An exposed aspartate, sitting on a strand beside other acidic residues, gives this site its character: it offers a binder a patch of negative charge right next to a greasy helix. The target is a polymerase nucleotidyl transferase domain-containing protein from unclassified Betaproteobacteria, and the binder is a 64-residue minibinder. Everything said here about structure and binding is computed, and none of it has been measured.

Target sequence: MRAQVLAQKPLLRAVAARHGVRSLALFGSAARGEARAASDLDFLVELEEGRSLVDLVGVKQDLEALFGRPVDAFTRASLRPEVRAAARADLVRII

Starting binder sequence: SNLPPDEQDAEDRRTIARYDARFAVLIDAAGDAGDRELAKALLNMFTAILNPREAPRRRRHGLQ

The predicted pose of the binder on its target:
Amino acid sequence: MRAQVLAQKPLLRAVAARHGVRSLALFGSAARGEARAASDLDFLVELEEGRSLVDLVGVKQDLEALFGRPVDAFTRASLRPEVRAAARADLVRII
Amino acid sequence: SNLPPDEQDAEDRRTIARYDARFAVLIDAAGDAGDRELAKALLNMFTAILNPREAPRRRRHGLQ
Repeated sequence: MRAQVLAQKPLLRAVAARHGVRSLALFGSAARGEARAASDLDFLVELEEGRSLVDLVGVKQDLEALFGRPVDAFTRASLRPEVRAAARADLVRII
Repeated sequence: SNLPPDEQDAEDRRTIARYDARFAVLIDAAGDAGDRELAKALLNMFTAILNPREAPRRRRHGLQ
């Protein structure tokens, strides 16, 4: 879960470099250590200027391949402010 | 296709850019509404548009 994600930090940096990711954080149940084996992994992704949803899809797909589980990728704009505040309490920053 | 490869690539990029912009607006609106599941579904739909032969696995969740 959380430890498994953090153990892959070199590969996560490679994913970030490939798609122009400025920051990457895990949140939700996996970040709290409460994720079940089949649970989606939730990532908050900040893309560099000039990147788009194509890049966000690339991140999602690469993370799914890396972890062998469904991944949900969100930007700050795709989360309502109160959801962002709750996610901030859980965040495990990776990049 | 009779289009040269570089012209076909450029047209594909323009088409993808139009869908990217439209889905980005829809995803942001879903986020403003607090509908995280809709935002996720919209990103999955865009993913399927990019890679039709490798669309997300729908049968695992009982969806068709």

The aspartate is the target's Asp72, with Asp40 and Asp42 close by. The greasy helix carries Leu53, Val54, Leu56 and Val57, then the polar Lys60, Gln61 and Glu64. The binder lays two helices over this surface. Each variant below is compared with the running best, which at first is the starting design.

## Variant 1: F23R

Phe23, on the binder's first helix, makes only slight contact with the target's Leu53. This mutation puts arginine there. The F23R variant shows much poorer predicted binding, so the starting design remains the running best. The model no longer places the binder reliably, so Arg23 has no contacts worth reading. A likely reason is that a charged, flexible chain replaces an aromatic ring beside a greasy residue.

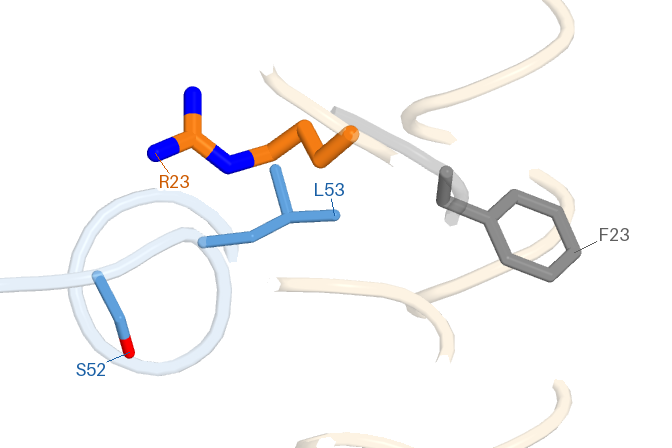
Close-up of F23R, with the old side chain in gray, the new one in orange and the target's Ser52 and Leu53 in blue. Throughout, dashed lines are the polar contacts of just the one model drawn; the text counts only contacts that most of the models share.

## Variant 2: K40Y

Lys40, on the binder's second helix, forms salt bridges with the target's Asp40 and Asp72 and lies against Asp72 and Phe74. Tyrosine takes its place. The model suggests that K40Y leaves affinity for the target far lower than before, and the mutation is dropped. No dependable position for Tyr40 comes out of the prediction. Tyrosine has no positive charge to answer the two aspartates, which probably accounts for the loss.

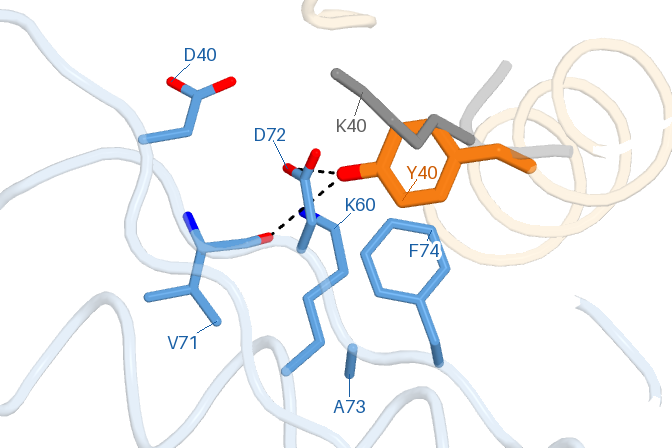
Close-up of K40Y with the target's Asp40, Lys60, Val71, Asp72, Ala73 and Phe74.

## Variant 3: N51Q

Asn51, near the end of the binder's second helix, has no lasting contact with the target. Glutamine is one carbon longer. The N51Q variant is predicted to show binding about on par with the running best, which stays in place. Gln51 just reaches the target's Gln61, while the backbone hydrogen bond from the binder's Asp32 to the target's Arg80 disappears. Both changes are small, which fits the flat result.

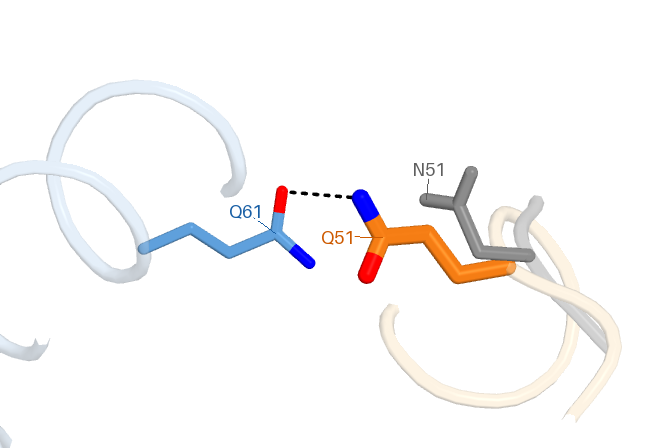
Close-up of N51Q with the target's Gln61.

## Variant 4: L43Q

Leu43, in the middle of the binder's second helix, rests on the target's Leu56 and Val57. The mutation swaps it for glutamine, similar in length but polar. L43Q on the target: probable severe impairment, and the running best is unchanged. The predicted complex is too uncertain to assign contacts to Gln43. Burying a polar amide against two greasy side chains is the likely cost.

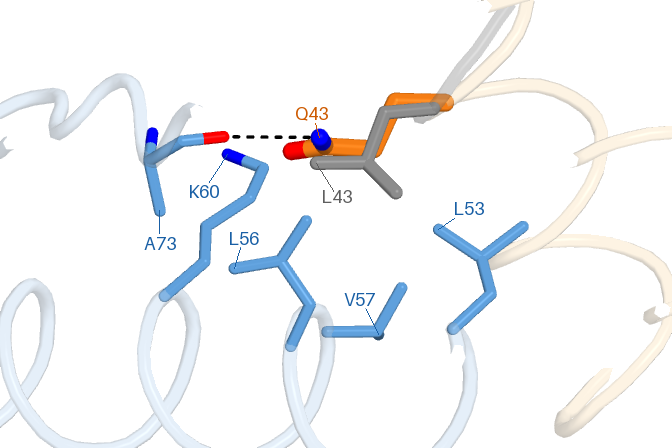
Close-up of L43Q with the target's Leu53, Leu56, Val57, Lys60 and Ala73.

## Variant 5: D20A/I27R/L43M

Three binder residues change together. Asp20 hydrogen-bonds to the target's Ser52 and to the backbone of Leu53 and Val54, and also touches Leu53; Ile27 sits on Leu53; Leu43 covers Leu56 and Val57. The D20A/I27R/L43M variant shows much poorer predicted binding and is not kept. None of the three new residues has a trustworthy placement. Arginine's charge in a greasy spot may contribute, but this variant alone cannot divide the blame.

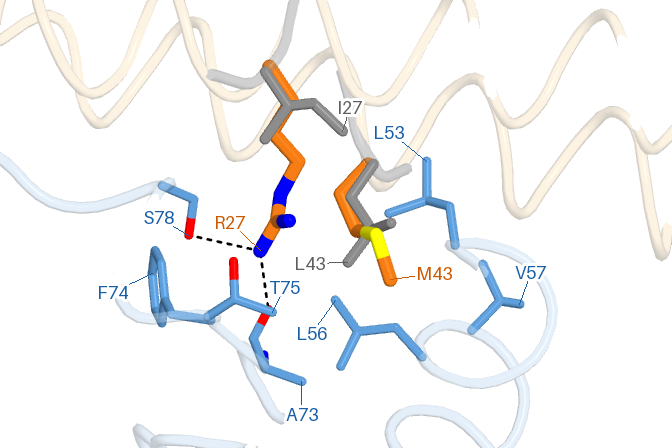
Close-up of L43M and I27R with the target's Leu53, Leu56, Val57, Ala73, Phe74, Thr75 and Ser78.

## Variant 6: D20A

Here the Asp20 mutation stands alone, removing the side chain that hydrogen-bonds to the target's Ser52 and to the backbone of Leu53 and Val54. The model suggests that D20A leaves affinity for the target about where it was, and the running best stays. Ala20 keeps only a light touch on Leu53 and Val54. Elsewhere, the binder's Leu43 shifts from Val57 towards Leu53 and Lys60, Thr47 reaches Gln61, and Ala24 leaves Leu53. The new contacts may offset the lost hydrogen bonds. On its own, then, D20A does not reproduce the large predicted loss of the triple variant.

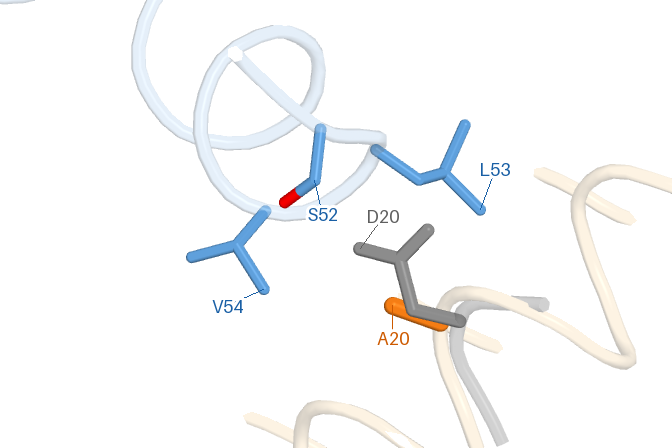
Close-up of D20A with the target's Ser52, Leu53 and Val54.

## Variant 7: A33G/G34N/F46D

Ala33 and Gly34, where the binder's first helix gives way to a loop, both brush the target's Arg80. Phe46, on the second helix, covers Leu53, Val54 and Val57. All three change at once. The A33G/G34N/F46D variant is predicted to show far weaker binding than the running best, which is retained. The modelled interface cannot be trusted at any of the three positions. A charged aspartate facing three greasy target residues is a plausible cause, though the other two mutations are not ruled out.

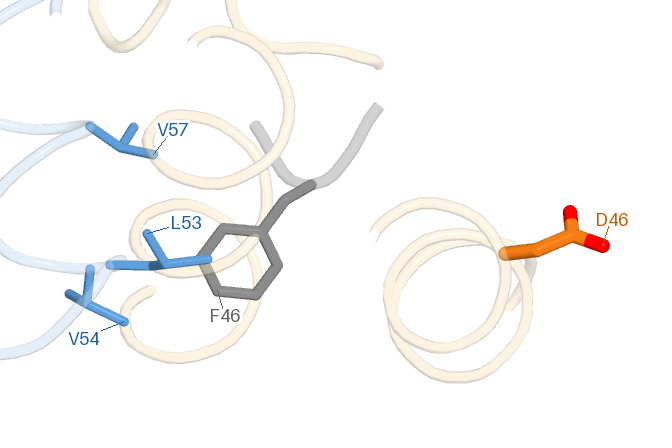
Close-up of F46D, laid onto the earlier design's pose, with the target's Leu53, Val54 and Val57.

## Variant 8: I27V

Ile27, on the binder's first helix, lies against the target's Leu53. Valine is the same kind of side chain, one carbon smaller. I27V on the target: probable severe impairment, so isoleucine stays. The prediction gives no settled pose from which to read Val27. The loss of size may leave Leu53 less well covered, although so large a drop from one carbon is not fully explained.

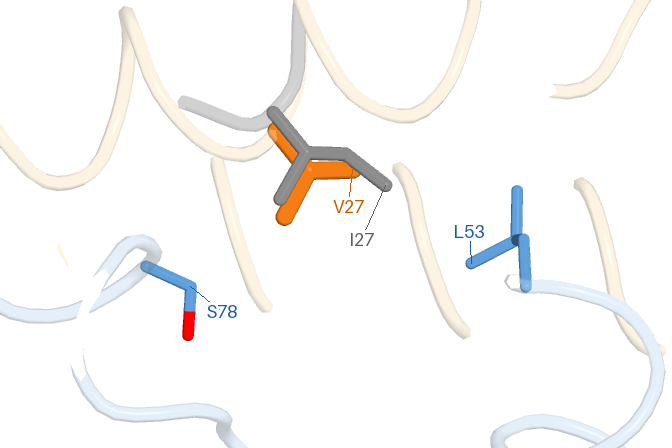
Close-up of I27V with the target's Leu53 and Ser78.

## Variant 9: F23M

This mutation returns to the binder's Phe23, with its slight contact to the target's Leu53, and tries methionine. The F23M variant shows much poorer predicted binding, and the running best keeps its phenylalanine. Met23 cannot be located with any assurance. Methionine is greasy too, so the missing aromatic ring is the likelier issue.

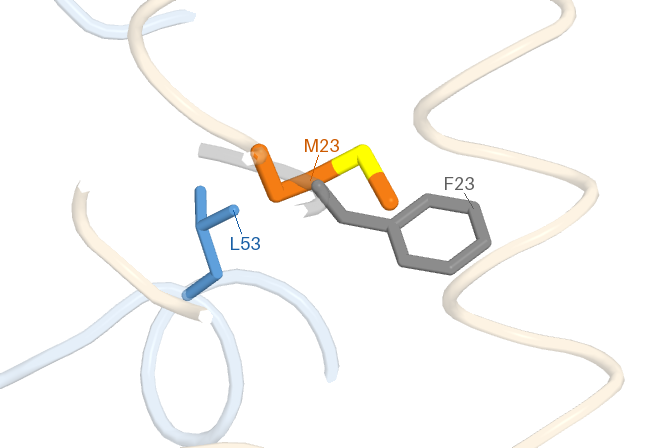
Close-up of F23M with the target's Leu53.

## Variant 10: L43S

Leu43 of the binder, resting on the target's Leu56 and Val57, becomes serine, which is both small and polar. The model suggests that L43S leaves affinity for the target far lower than before, and it is not carried forward. Contacts for Ser43 are left undefined by a shaky model. Serine probably supplies too little greasy surface for these two residues.

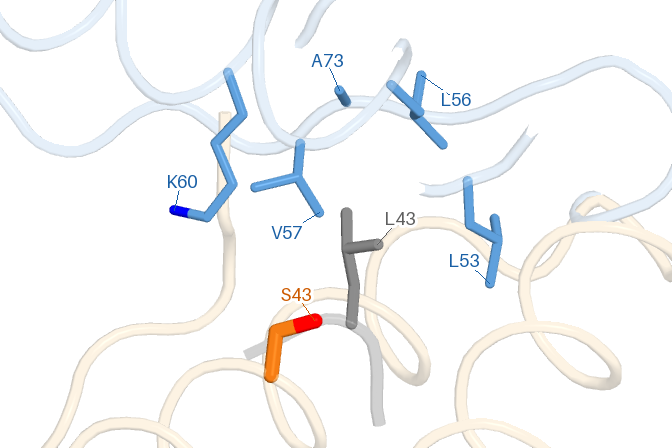
Close-up of L43S, laid onto the earlier design's pose, with the target's Leu53, Leu56, Val57, Lys60 and Ala73.

## Variant 11: D28Y/R36V/K40N

Asp28 grazes the target's Ala77 and Ser78. Arg36 pairs with Asp42 and lies on Phe74 and Leu79. Lys40 bridges to Asp40 and Asp72 and covers Asp72 and Phe74. All three binder residues are replaced. The D28Y/R36V/K40N variant is expected to show far weaker binding than the running best, which stands. The model settles on no clear arrangement for the new side chains. Two positive charges facing the acidic patch are gone, a likely factor, but the mutations are not separated here.

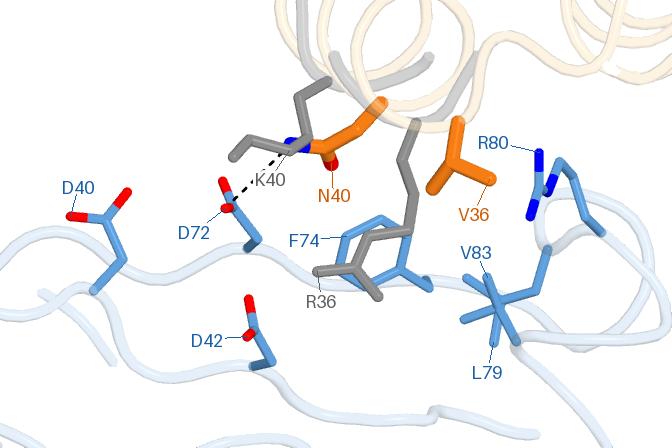
Close-up of K40N and R36V with the target's Asp40, Asp42, Asp72, Phe74, Leu79, Arg80 and Val83.

## Variant 12: T47E

Thr47, on the binder's second helix, touches the target's Val57. Glutamate is longer and negatively charged. T47E on the target: probable large improvement, and this variant becomes the running best. Glu47 still touches Val57, adds Gln61, and forms a salt bridge with Lys60 and a hydrogen bond with Gln61. The binder's Ile27 also gains contact with Ser78. The pairing with Lys60 is the likely source of the gain, apparently outweighing the like charge of the nearby Glu64.

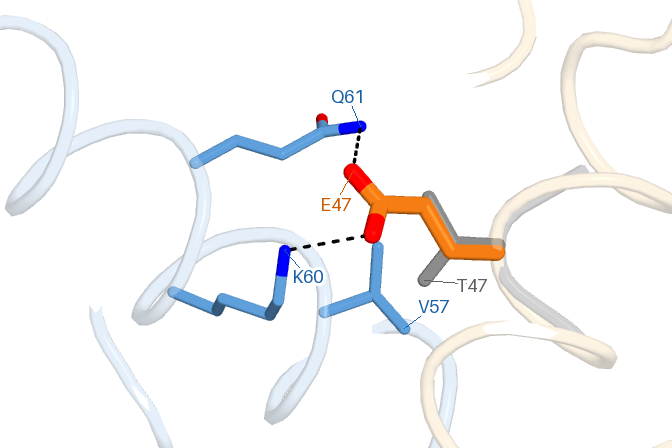
Close-up of T47E with the target's Val57, Lys60 and Gln61.

## Variant 13: D20N

Asp20 of the binder still hydrogen-bonds to the target's Ser52 and to the backbone of Leu53 and Val54. Asparagine keeps the shape but drops the charge. The D20N variant shows essentially unchanged predicted binding, and the running best keeps its aspartate. Asn20 makes the same set of contacts, which suggests that the negative charge matters little here.

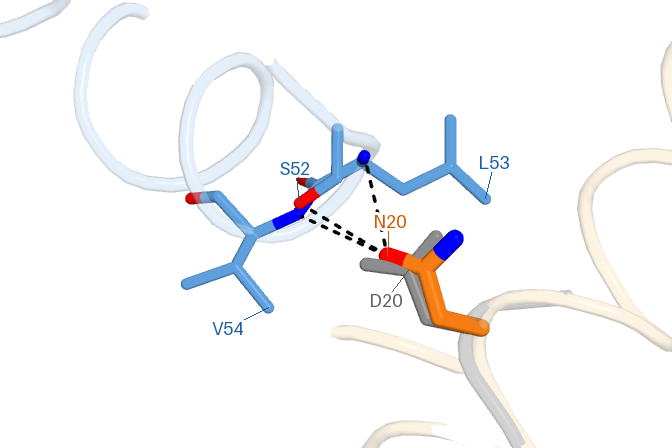
Close-up of D20N with the target's Ser52, Leu53 and Val54.

## Variant 14: A24W

Ala24, on the binder's first helix, sits against the target's Leu53. Tryptophan is far larger. The model suggests that A24W leaves affinity for the target lower than before, and alanine is retained. Trp24 touches Ser52 as well as Leu53, and the binder's Leu43 gains Leu53, but Ile27 loses Ser78. The bulky ring system may disturb the fit around it.

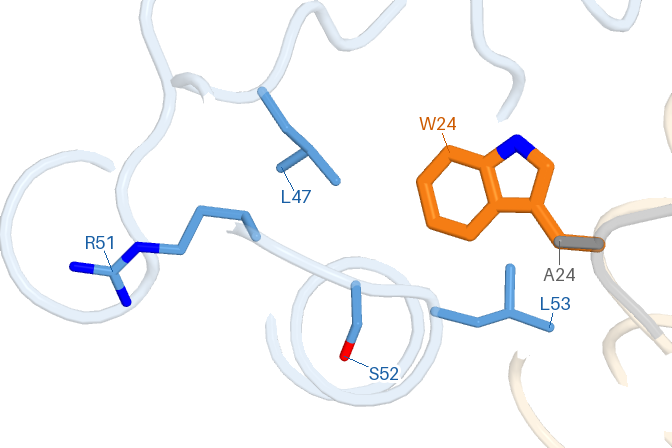
Close-up of A24W with the target's Leu47, Arg51, Ser52 and Leu53.

## Variant 15: R36G/F46Q/R59E

In the running best, the binder's Arg36 lies on the target's Phe74 and Leu79, and Phe46 covers Leu53, Val54 and Val57. Arg59 has no steady contact. All three are mutated. The R36G/F46Q/R59E variant is predicted to show far weaker binding than the running best, which is kept. No firm contacts emerge for the replacements. Losing two large side chains from the interface is a reasonable suspect, with their shares unknown.

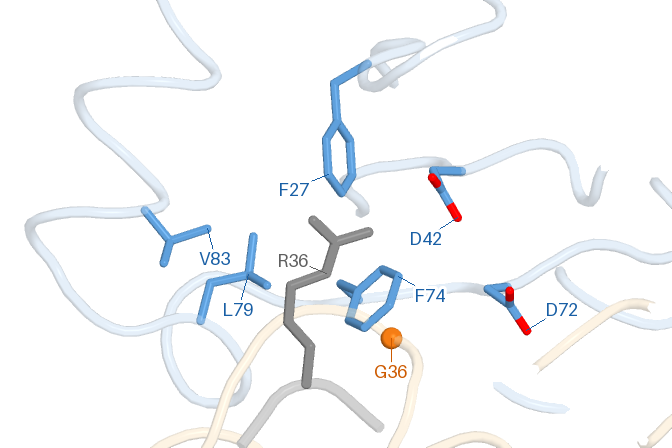
Close-up of R36G, laid onto the earlier design's pose, with the target's Phe27, Asp42, Asp72, Phe74, Leu79 and Val83.

## Variant 16: A24F

Ala24 of the binder, against the target's Leu53, now becomes phenylalanine. A24F on the target: probable severe impairment, so alanine stays. Phe24 reaches Ser52, Leu53 and Thr75, and the binder's Asp20 and Leu43 gain contacts with Ser52 and Leu53 respectively. In exchange, Ile27 loses Ser78 and Asp32 loses its backbone hydrogen bond to Arg80. The rigid ring may push the first helix out of its best fit, despite the added contacts.

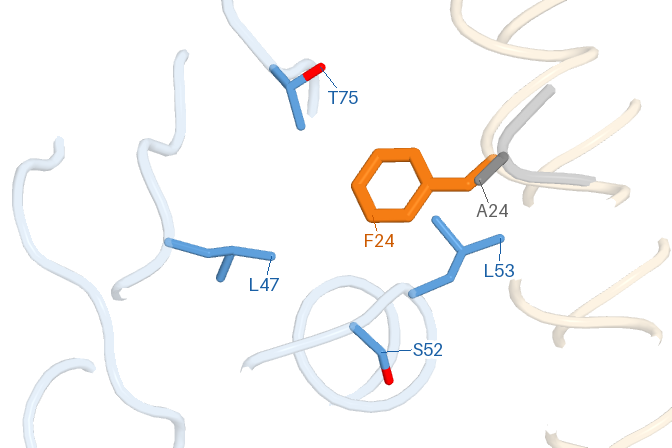
Close-up of A24F with the target's Leu47, Ser52, Leu53 and Thr75.

## Variant 17: F46M

Phe46, on the binder's second helix, covers the target's Leu53, Val54 and Val57. Methionine is also greasy but has no ring. The F46M variant shows much poorer predicted binding, and the running best does not change. Met46 holds Leu53 and Val57 but loses Val54. The binder's Leu43 and Asn44 both pick up Lys60, while Ile27 loses Ser78 and Ala33 its backbone hydrogen bond to Arg80. The flexible chain probably covers the greasy patch less well than the ring.

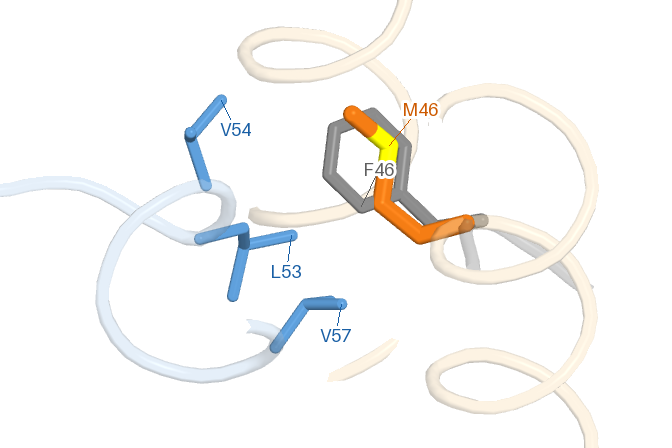
Close-up of F46M with the target's Leu53, Val54 and Val57.

## Variant 18: P52E

Pro52, near the end of the binder's second helix, has no steady contact with the target. Glutamate replaces it. The model suggests that P52E leaves affinity for the target higher than before, and the variant becomes the running best. Glu52 does not touch the target either, but its neighbor Asn51 now hydrogen-bonds to Gln61. That bond may account for part of the gain.

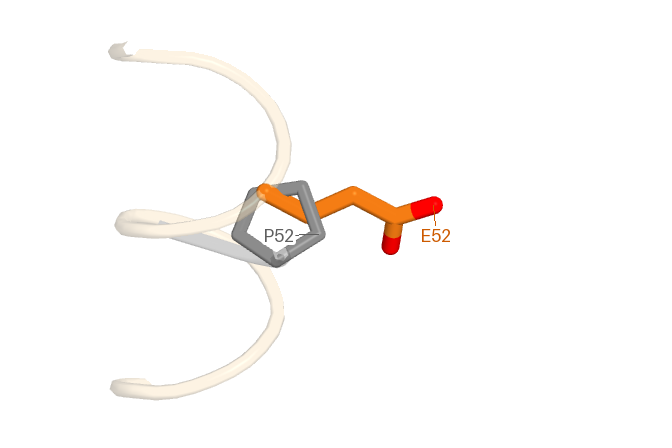
Close-up of P52E, where no target residue is near enough to be drawn.

## Variant 19: F23Y/A24K/R53F

Phe23 of the binder lightly touches the target's Leu53, Ala24 sits against the same leucine, and Arg53 has no steady contact. All three change together. The F23Y/A24K/R53F variant is predicted to show stronger binding than the running best, and it takes over that place. Tyr23 and Lys24 meet Leu53 much as their predecessors did, and Phe53 stays clear of the target. The contacts do not explain the gain, and it cannot be assigned to any one mutation.

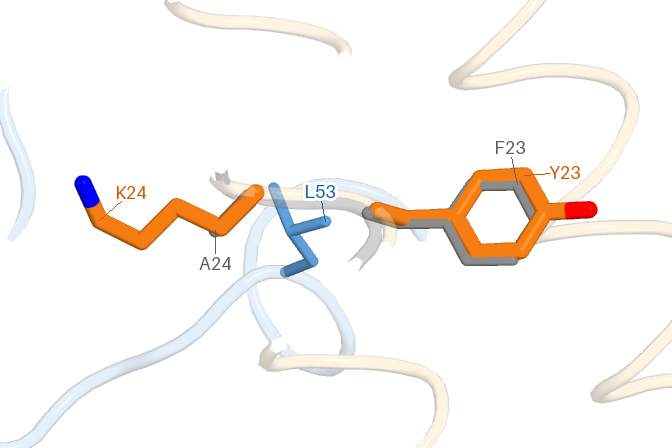
Close-up of A24K and F23Y with the target's Leu53.

## The final design

The last variant is the overall best, with binding predicted to be far better than that of the starting design. It carries F23Y, A24K, T47E, P52E and R53F.

Final binder sequence: SNLPPDEQDAEDRRTIARYDARYKVLIDAAGDAGDRELAKALLNMFEAILNEFEAPRRRRHGLQ

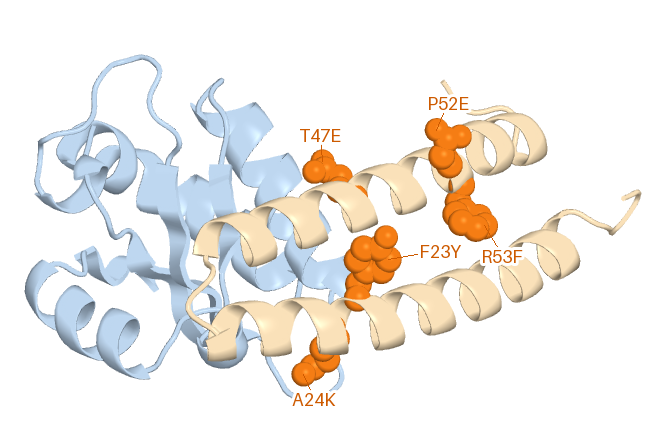
The whole final complex, with the target in pale blue, the binder in pale orange and the side chains that differ from the start as orange spheres.

## What this target wants from a binder

The predictions favor a greasy core on the target's Leu53, Val54, Leu56 and Val57. Leucine at binder position 43 and phenylalanine at 46 serve it best among the residues tried. Polar replacements at 43 are predicted to cost a great deal, and at 46 even methionine does. Position 27 favors isoleucine over the slightly smaller valine.

Position 23 seems to want an aromatic residue: arginine and methionine each fare badly, while tyrosine is accepted as part of a favorable trio. At 24, large aromatic rings are best avoided. Alanine serves well, and lysine is tolerated in that same trio.

Around the core, charge should answer charge. Lysine at 40 faces the target's Asp40 and Asp72, and tyrosine there is predicted to do much worse. Arginine at 36 probably helps too, though it was only ever changed alongside other residues. Glutamate at 47 suits Lys60 and Gln61, and is the clearest single gain.

Position 20 is forgiving, since alanine and asparagine both leave predicted binding about level. Beyond the main contacts, glutamate at 52 is favored over proline, perhaps through Asn51 and Gln61, while the value of phenylalanine at 53 remains unresolved.